# Stepwise swaps in a minibinder against carbon monoxide dehydrogenase

The target was carbon monoxide dehydrogenase.

Target sequence: MAIEFNGEFTVATPREDAYAVLSETQKFAPLLPSYQSHELQEDGSAVVKIKVGVGKIRGTAKVNLKLEESEAPIRARYVGKGTVMGGVFNLIATFELEDAGQGQTRVKWHGDLIMFGKLVSLAGGMIKPIAKRDIGRMVEAIQAALSGEAGVVAVPEPRVSPVAKLLALWKKLVSLVRGLLRKQK

Starting binder sequence: SPKYMNSKELAAFIRDVENLVAIVEKKPEMDKKKAEEALKLLEDEGEDIEQNGVERDKAIAVGKKLKALLQ

Here is the predicted structure of the unmutated complex.
């Protein structure tokens, strides 16, 4: 059984900063839904433990997460091979990063979940709604990490973008220098 | 070398501009040639920032020039 998800979001962070988080397995692994822990391997992969509750599938899954492709600062692709309750599943997560102007980044993401054997029957048709929810939570965690708000429980509060703050200061500086120049005769 | 500033570099650049604003606010006067040069630099780079964002090497160079002209 294969389930595909796509989306995009914009963050007030330069592309290089966004890429540094998304392409570093140690920073990316804690952003997975229901993350418990990870152990970095010598080959740069991580064994990640996540808590799962999908239909009759319950317990801790182990995911061997590896950055399979990276093209800095544009693209990162992860492959995850996982087990839970003796069953096997695969994850693919791809991020494509574009400049969105004004020091912002557009993140286009694509995810695949591939399940085999008894996991399909044990999920009992709950895979799609739960995966959609969990991916939404993961996207929120990624947005928080990329904006420098990682670990903050969301209270919706408008924030002034760093680039917007800079442009306001820049305009103020122009006005001040023009004022000084007008005083000259 | 990266094209754009990271978050730490951008925060430091913003602080530098804040400091320049504070310095210029307190000036009773300024050399006319330096003021004209600073104004042209500010206008040109302000437009570039609006169109292209804060490019690392440009921002570092512009920051140094503004400090020399305005401090």
């Amino acid at each position: 059984m294969a389930i595909e998800f796509n989306g995009e979001f914009t963050v007030a962070t330069p592309r290089e900063d966004a890429y540094a988080v998304l392409s570093e397995t140690q920073k990316f692994a804690p952003l997975l839904p229901s993350y418990q822990s990870h152990e970095l391997q010598e080959d740069g992969s991580a064994v990640v433990k996540i808590k799962v509750g999908v239909g009759k599938i319950r317990g801790t899954a182990k995911v061997n997460l590896k950055l399979e492709e990276s093209e800095a600062p544009i693209r990162a692709r992860y492959v995850g091979k996982g087990t839970v309750m003796g069953g096997v599943f695969n994850l693919i997560a791809t991020f494509e990063l574009e400049d969105a102007g004004q020091g912002q980044t557009r993140v286009k993401w694509h995810g695949d979940l591939i399940m085999f054997g008894k996991l399909v029957s044990l999920a009992g048709g709950m895979i799609k709604p739960i995966a959609k929810r969990d991916i939404g939570r993961m996207v929120e965690a990624i947005q928080a990490a990329l904006s420098g708000e990682a670990g903050v429980v969301a209270v919706p509060e408008p924030r002034v973008s760093p680039v917007a703050k800079l442009l306001a200061l820049w305009k103020k500086l122009v006005s001040l220098v023009r004022g000084l120049l007008r005083k000259q005769k | 070398s990266p094209k754009y500033m990271n978050s730490k570099e951008l925060a430091a650049f913003i602080r530098d501009v804040e400091n320049l604003v504070a310095i210029v606010e307190k000036k009773p006067e300024m050399d006319k040639k330096k003021a004209e040069e600073a104004l042209k630099l500010l206008e040109d780079e302000g437009e570039d920032i609006e169109q292209n964002g804060v490019e690392r090497d440009k921002a570092i160079a512009v920051g140094k020039k503004l400090k020399a002209l305005l401090q």

All structures and effects described here came from computation, and none was measured experimentally.

## Step 1: Asn19Pro + Gln51Lys

With Asn19Pro in helix 1 and Gln51Lys in helix 2, the binder ranked higher than the starting design and became the reference for further swaps. Position 19 made no lasting contact in either form, whereas Lys51 lay against target Lys81, where the glutamine had found no steady partner. Binder Pro2 also reached target Arg75 and binder Ser7 hydrogen-bonded to target Glu4, although salt bridges to target Lys165 and Lys172 opened. These scattered changes suggested a shifted pose, which could not be assigned to either swap alone.

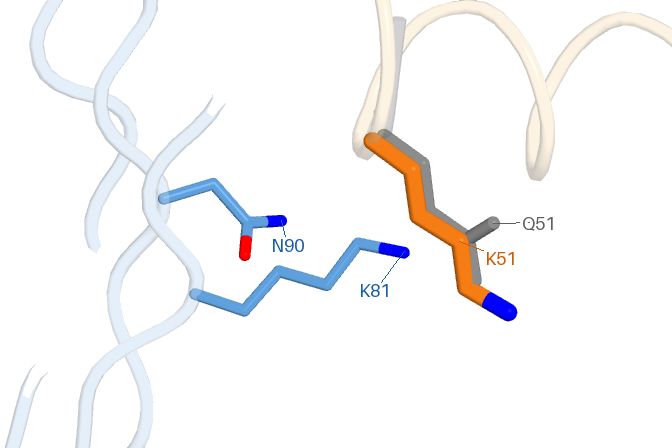
Gln51Lys beside target Lys81 and Asn90, with the old binder laid onto the new pose, the old side chain gray, the new one orange and target residues blue. Dashes in these pictures mark polar contacts in a single prediction; the text goes by what most predictions agree on, which may be fewer bonds.

## Step 2: Leu42Trp + Glu50Ala

The helix 2 pair Leu42Trp + Glu50Ala ranked lower and was dropped. Trp42 kept the leucine's contacts with target Trp170, Leu173 and Val174 and added Val177. Ala50 still touched target Leu167 but lost the glutamate's packing against Phe116 and its backbone hydrogen bond to Asn90. The bulky indole may have fitted poorly, or alanine may have been too small to cover its patch.

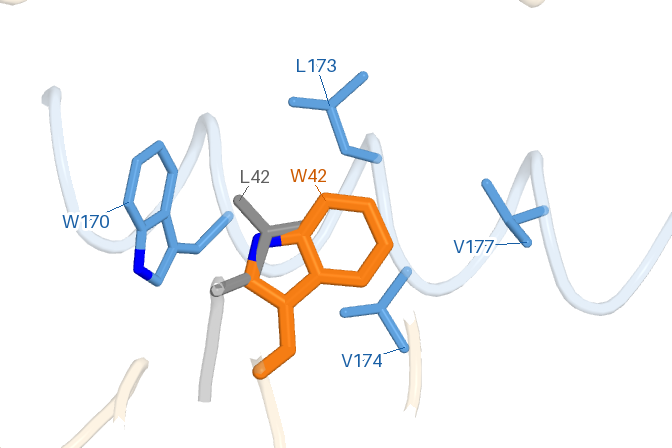
Leu42Trp among target Trp170, Leu173, Val174 and Val177.

## Step 3: Tyr4Ala + Val54Ile

After the loop swaps Tyr4Ala + Val54Ile, the modelled interface deteriorated sharply, and the reference stood. Tyr4 had hydrogen-bonded to target Glu68 and rested against both Glu68 and Arg77 on the target's strands; alanine kept only the Arg77 contact. Position 54 merely grazed target Leu166 with either side chain. Losing the tyrosine's ring and hydroxyl therefore seemed the likelier cause, though it was not tested alone.

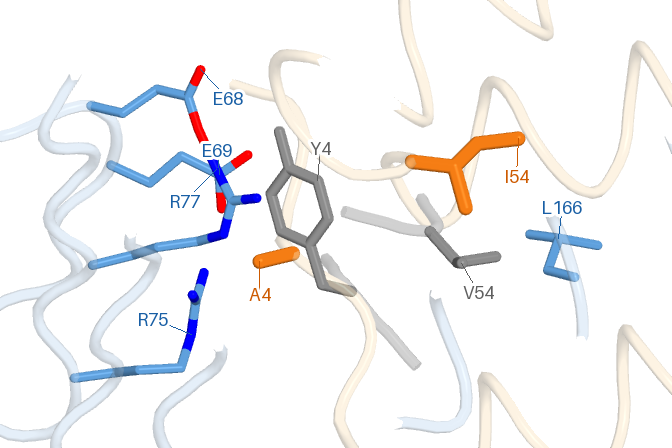
Tyr4Ala and Val54Ile with target Glu68, Glu69, Arg75, Arg77 and Leu166.

## Step 4: Glu43Tyr + Ile49Tyr

Glu43Tyr + Ile49Tyr, both in helix 2, ranked below the reference and were set aside. Tyr43 traded a salt bridge with target Arg178 for packing against Val174. Tyr49 kept target Leu166 but touched Trp170 in place of Leu167, and binder Leu10 lost target Val163 and Leu166. The new aromatic contacts apparently did not repay the lost charge pair and aliphatic packing.

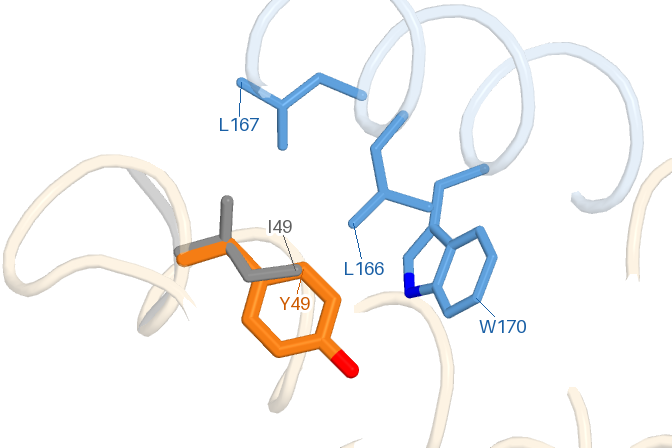
Ile49Tyr near target Leu166, Leu167 and Trp170, with the old binder laid onto the new pose.

## Step 5: Val21Ile

Val21Ile in helix 1 left the ranking essentially unchanged and was not kept. Valine already lay against target Lys172 and Leu173, and the slightly longer isoleucine also reached Leu169 and Leu176. Touching more of the target's helix brought no evident benefit.

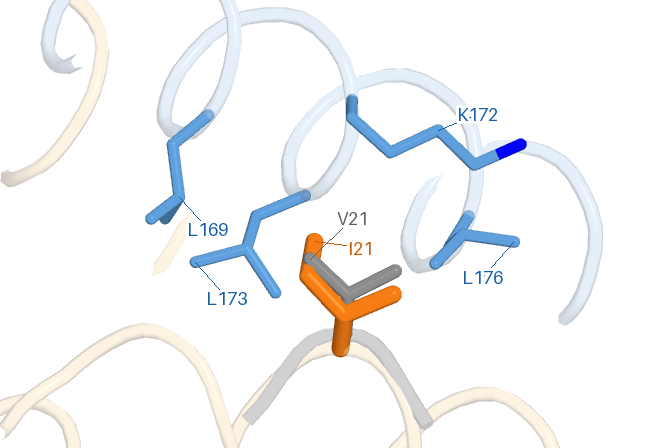
Val21Ile facing target Leu169, Lys172, Leu173 and Leu176.

## Step 6: Leu20Glu + Leu39Pro

The variant carrying Leu20Glu + Leu39Pro ranked far lower and was discarded. It could not be placed reliably on the target, so only the old contacts offered clues. Leu20 in helix 1 had touched target Leu173, and Leu39 in helix 2 had covered target Val174, Val177 and Arg178. A charge beside a hydrophobic surface is usually costly, and proline lacks the amide hydrogen needed within a helix; either could have been responsible.

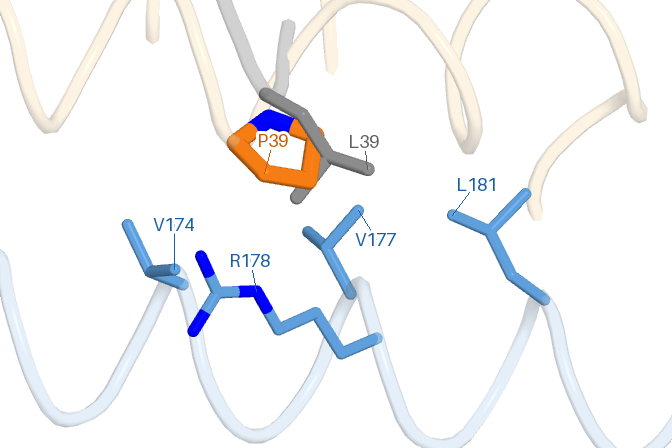
Leu39Pro opposite target Val174, Val177, Arg178 and Leu181.

## Step 7: Glu18Asp

Shortening a helix 1 side chain with Glu18Asp made no appreciable difference to the ranking, so the glutamate stayed. Both acids rested against target Leu169, which binder Val21 now also touched. With charge and contact preserved, the missing methylene seemed to matter little.

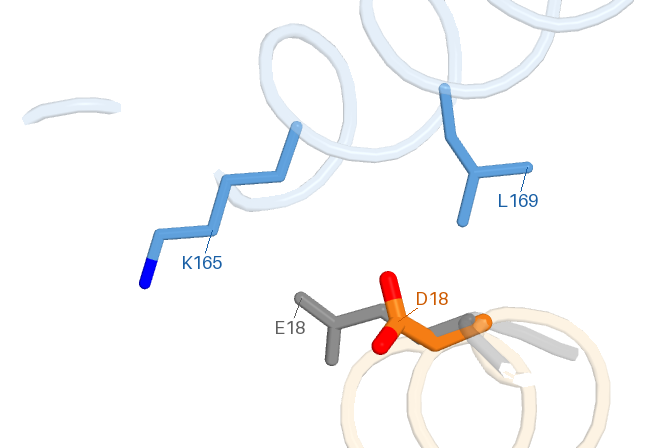
Glu18Asp next to target Lys165 and Leu169.

## Step 8: Leu39His + Leu42Pro

With Leu39His + Leu42Pro in helix 2, the modelled interface deteriorated severely, and neither swap was retained. The leucines had together covered target Trp170, Leu173, Val174, Val177 and Arg178, but the variant gave no trustworthy arrangement of the complex. Histidine brought polarity to a largely nonpolar face, and proline probably distorted the helix presenting it. Their separate effects remained unknown.

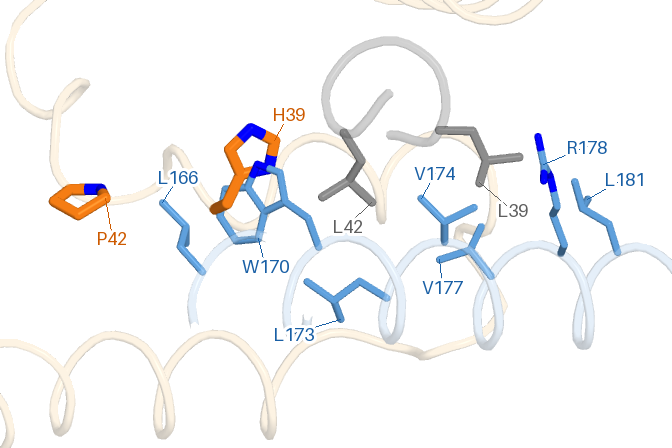
Leu39His and Leu42Pro laid onto the earlier design's pose, with target Leu166, Trp170, Leu173, Val174, Val177, Arg178 and Leu181.

## Step 9: Gly46Val

Gly46Val in helix 2 ranked about level with the reference, which was retained. Glycine had only brushed target Leu167 and Trp170, while valine settled against both and against Lys171. Binder Glu50 gained a salt bridge to that lysine, but binder Glu45 lost target Trp170. There appeared to be room for a side chain here, without a net advantage.

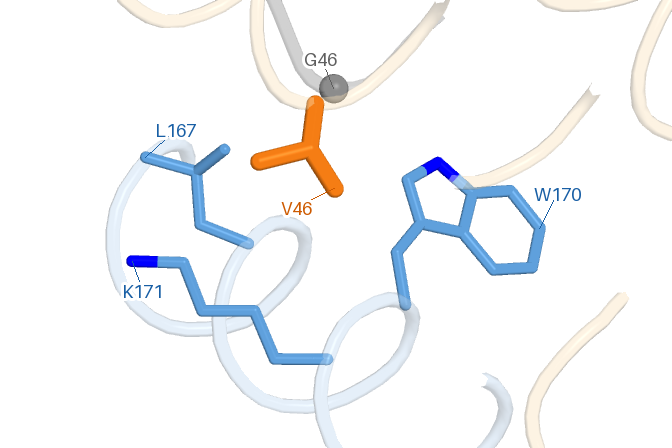
Gly46Val with target Leu167, Trp170 and Lys171.

## Step 10: Glu45Val + Asp48Ser

Glu45Val + Asp48Ser in helix 2 improved the modelled interface and gave the new reference. Val45 lay against target Trp170 as the glutamate had, and position 48 had no stable partner before or after. Elsewhere, binder Glu18 regained its salt bridge to target Lys165, and binder Leu42 its backbone hydrogen bond to Trp170. A nonpolar neighbour plausibly suited the indole better than a carboxylate, although removing the charge at 48 may also have contributed.

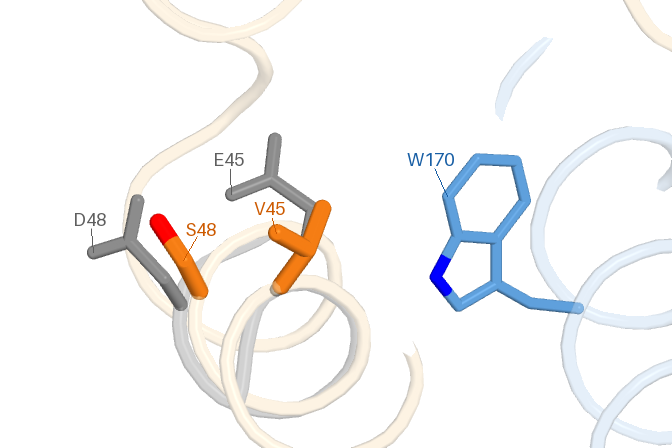
Glu45Val and Asp48Ser with target Trp170.

## Step 11: Met5Leu

Met5Leu, in the binder's N-terminal loop, ranked higher and was carried forward. Neither side chain held a steady contact with the target. Nearby, however, binder Lys3 formed a salt bridge with target Glu68, and binder Leu10 recovered target Leu166. The effect was presumably indirect, perhaps through the way leucine positioned the loop.

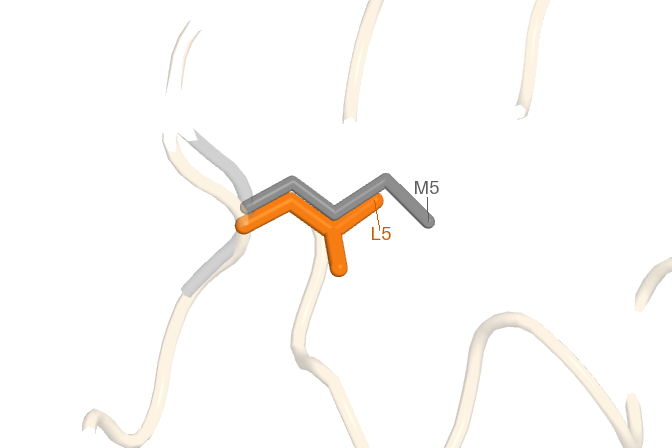
Met5Leu, with no target residue near enough to be drawn.

## Step 12: Gly53Leu

The loop swap Gly53Leu sent the design far down the ranking, and glycine was kept. It had sat at the edge of contact with target Arg77 and Ile92, whereas leucine pressed against Glu68 and Arg77. Binder Pro2 lost target Arg75, and binder Lys3 lost both its salt bridge to Glu68 and its backbone hydrogen bond to Glu69. The added bulk seemed to crowd the N-terminal loop off its site, though the backbone may also have needed glycine's flexibility.

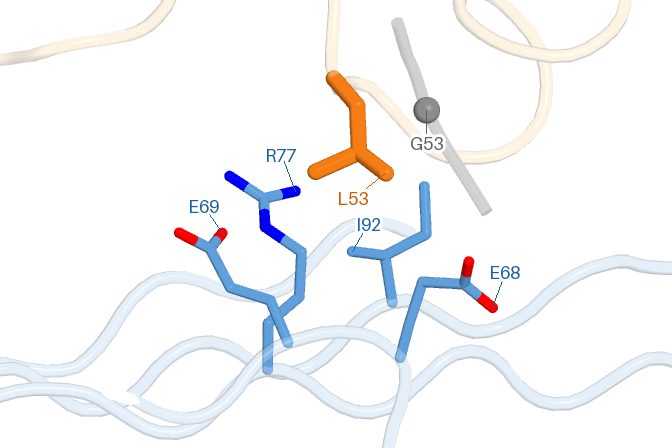
Gly53Leu beside target Glu68, Glu69, Arg77 and Ile92.

## Step 13: Pro2Lys + Leu42Trp

Combining Pro2Lys with Leu42Trp gave a much lower ranking, leaving the reference in place. Pro2 had rested on target Arg75, and Leu42 on target Trp170, Leu173 and Val174; the variant's placement was too uncertain to read new contacts. Lysine may have loosened the loop or repelled the arginine. Trp42 had now appeared in two lower-ranked variants, which cast suspicion on it without isolating its effect.

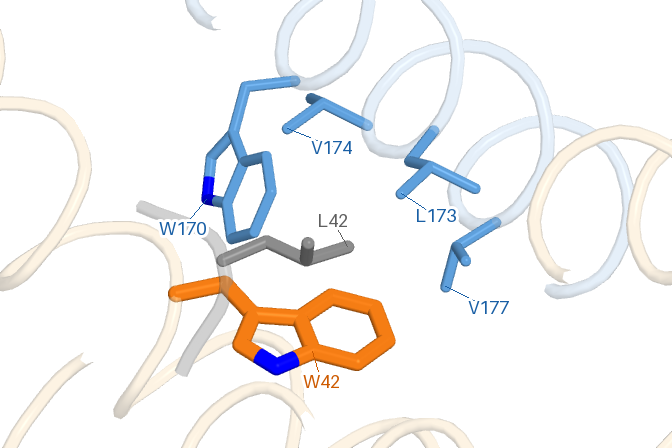
Leu42Trp laid onto the earlier design's pose, with target Trp170, Leu173, Val174 and Val177.

## Step 14: Tyr4Asp + Glu43Gly

Under Tyr4Asp + Glu43Gly the modelled interface deteriorated greatly, and the pair was dropped. Asp4 kept none of the tyrosine's contacts with target Glu68 and Arg77, and Gly43 could not bridge to target Arg178. Binder Pro2 and Lys3 also lost interactions with the strands. Aspartate may have been repelled by target Glu68 and Glu69, while glycine may additionally have destabilized helix 2.

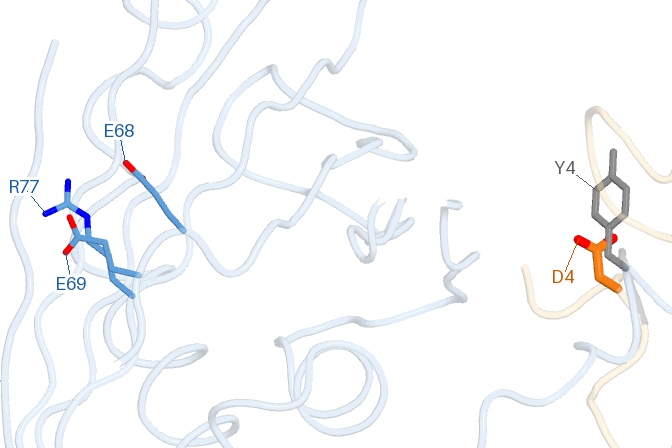
Tyr4Asp near target Glu68, Glu69 and Arg77.

## Step 15: Leu5Met + Val21Ile

Leu5Met + Val21Ile ranked lower and did not replace the reference. Ile21 again extended to target Leu176, and position 5 still lacked a steady partner. The salt bridge from binder Lys3 to target Glu68 and the contact of binder Leu10 with target Leu166 disappeared, reversing the gains of step 11. Since Val21Ile alone had been neutral on an earlier reference, the return to methionine was the more probable cause.

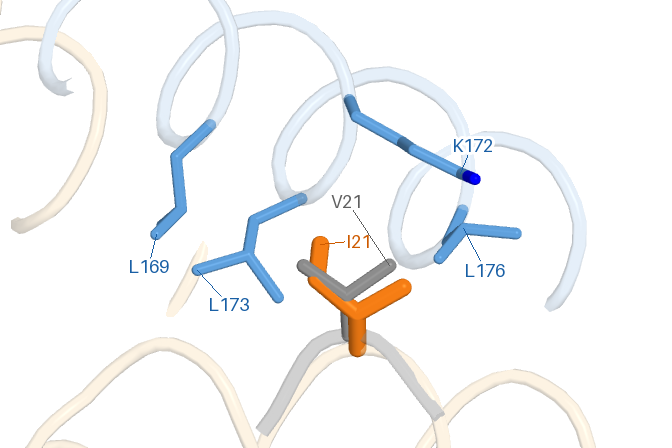
Val21Ile alongside target Leu169, Lys172, Leu173 and Leu176.

## Step 16: Glu50Val

With Glu50Val in helix 2, the modelled interface improved, and the swap was adopted. Valine preserved the backbone hydrogen bond to target Asn90 and the packing against target Phe116 and Leu167, while binder Val17 lost target Trp170. The contacts alone thus did not explain the gain. Valine may have spared the nonpolar patch a charge while remaining large enough to reach Phe116, which alanine had not done in step 2.

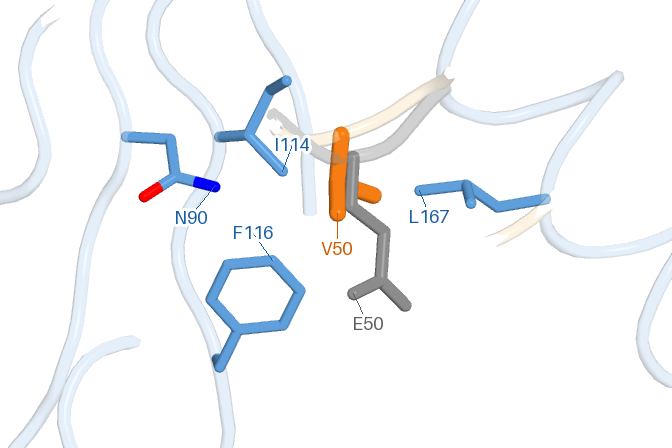
Glu50Val with target Asn90, Ile114, Phe116 and Leu167.

## The final design

The step 16 design was the best overall and ranked far higher than the start, with a confidently predicted interface. It carried Met5Leu + Asn19Pro + Glu45Val + Asp48Ser + Glu50Val + Gln51Lys.

Final binder sequence: SPKYLNSKELAAFIRDVEPLVAIVEKKPEMDKKKAEEALKLLEDVGESIVKNGVERDKAIAVGKKLKALLQ

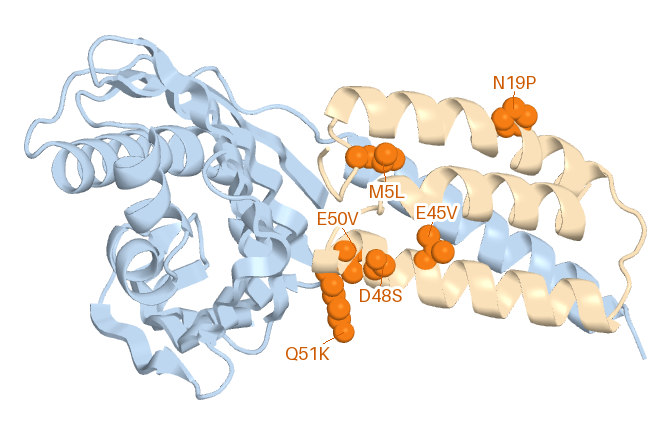
The whole final complex, with the target pale blue, the binder pale orange and side chains that differ from the start as orange spheres.

## What the target wanted from a binder

The predictions favored a hydrophobic face along the target's helix from Pro162 to Leu181. Binder Leu10, Phe13, Ile14, Val21, Leu39, Leu42 and Ile49 supplied much of it, and Val45, Val62 and Leu66 helped surround target Trp170. Valine was preferred to glutamate at binder position 50, and possibly at 45. Acids suited the borders, where binder Glu18, Glu25 and Glu43 paired with target Lys165, Lys172 and Arg178, respectively.

On the target's strands, the favored designs set binder Pro2 against Arg75, Lys3 against Glu68 and Glu69, and the aromatic Tyr4 against Glu68 and Arg77. Binder Ser7 hydrogen-bonded to target Glu4 and His110, and leucine at binder position 5 appeared to support this region indirectly.

The predictions disfavored a bulky replacement for binder Gly53. On the less certain evidence of paired swaps, they also argued against removing Tyr4 or Glu43, replacing Pro2 with lysine, putting large aromatics at 42 or 49, and introducing proline or polar side chains among the leucines at 20, 39 and 42. Enlarging a side chain to touch more of the target was not enough to raise the ranking.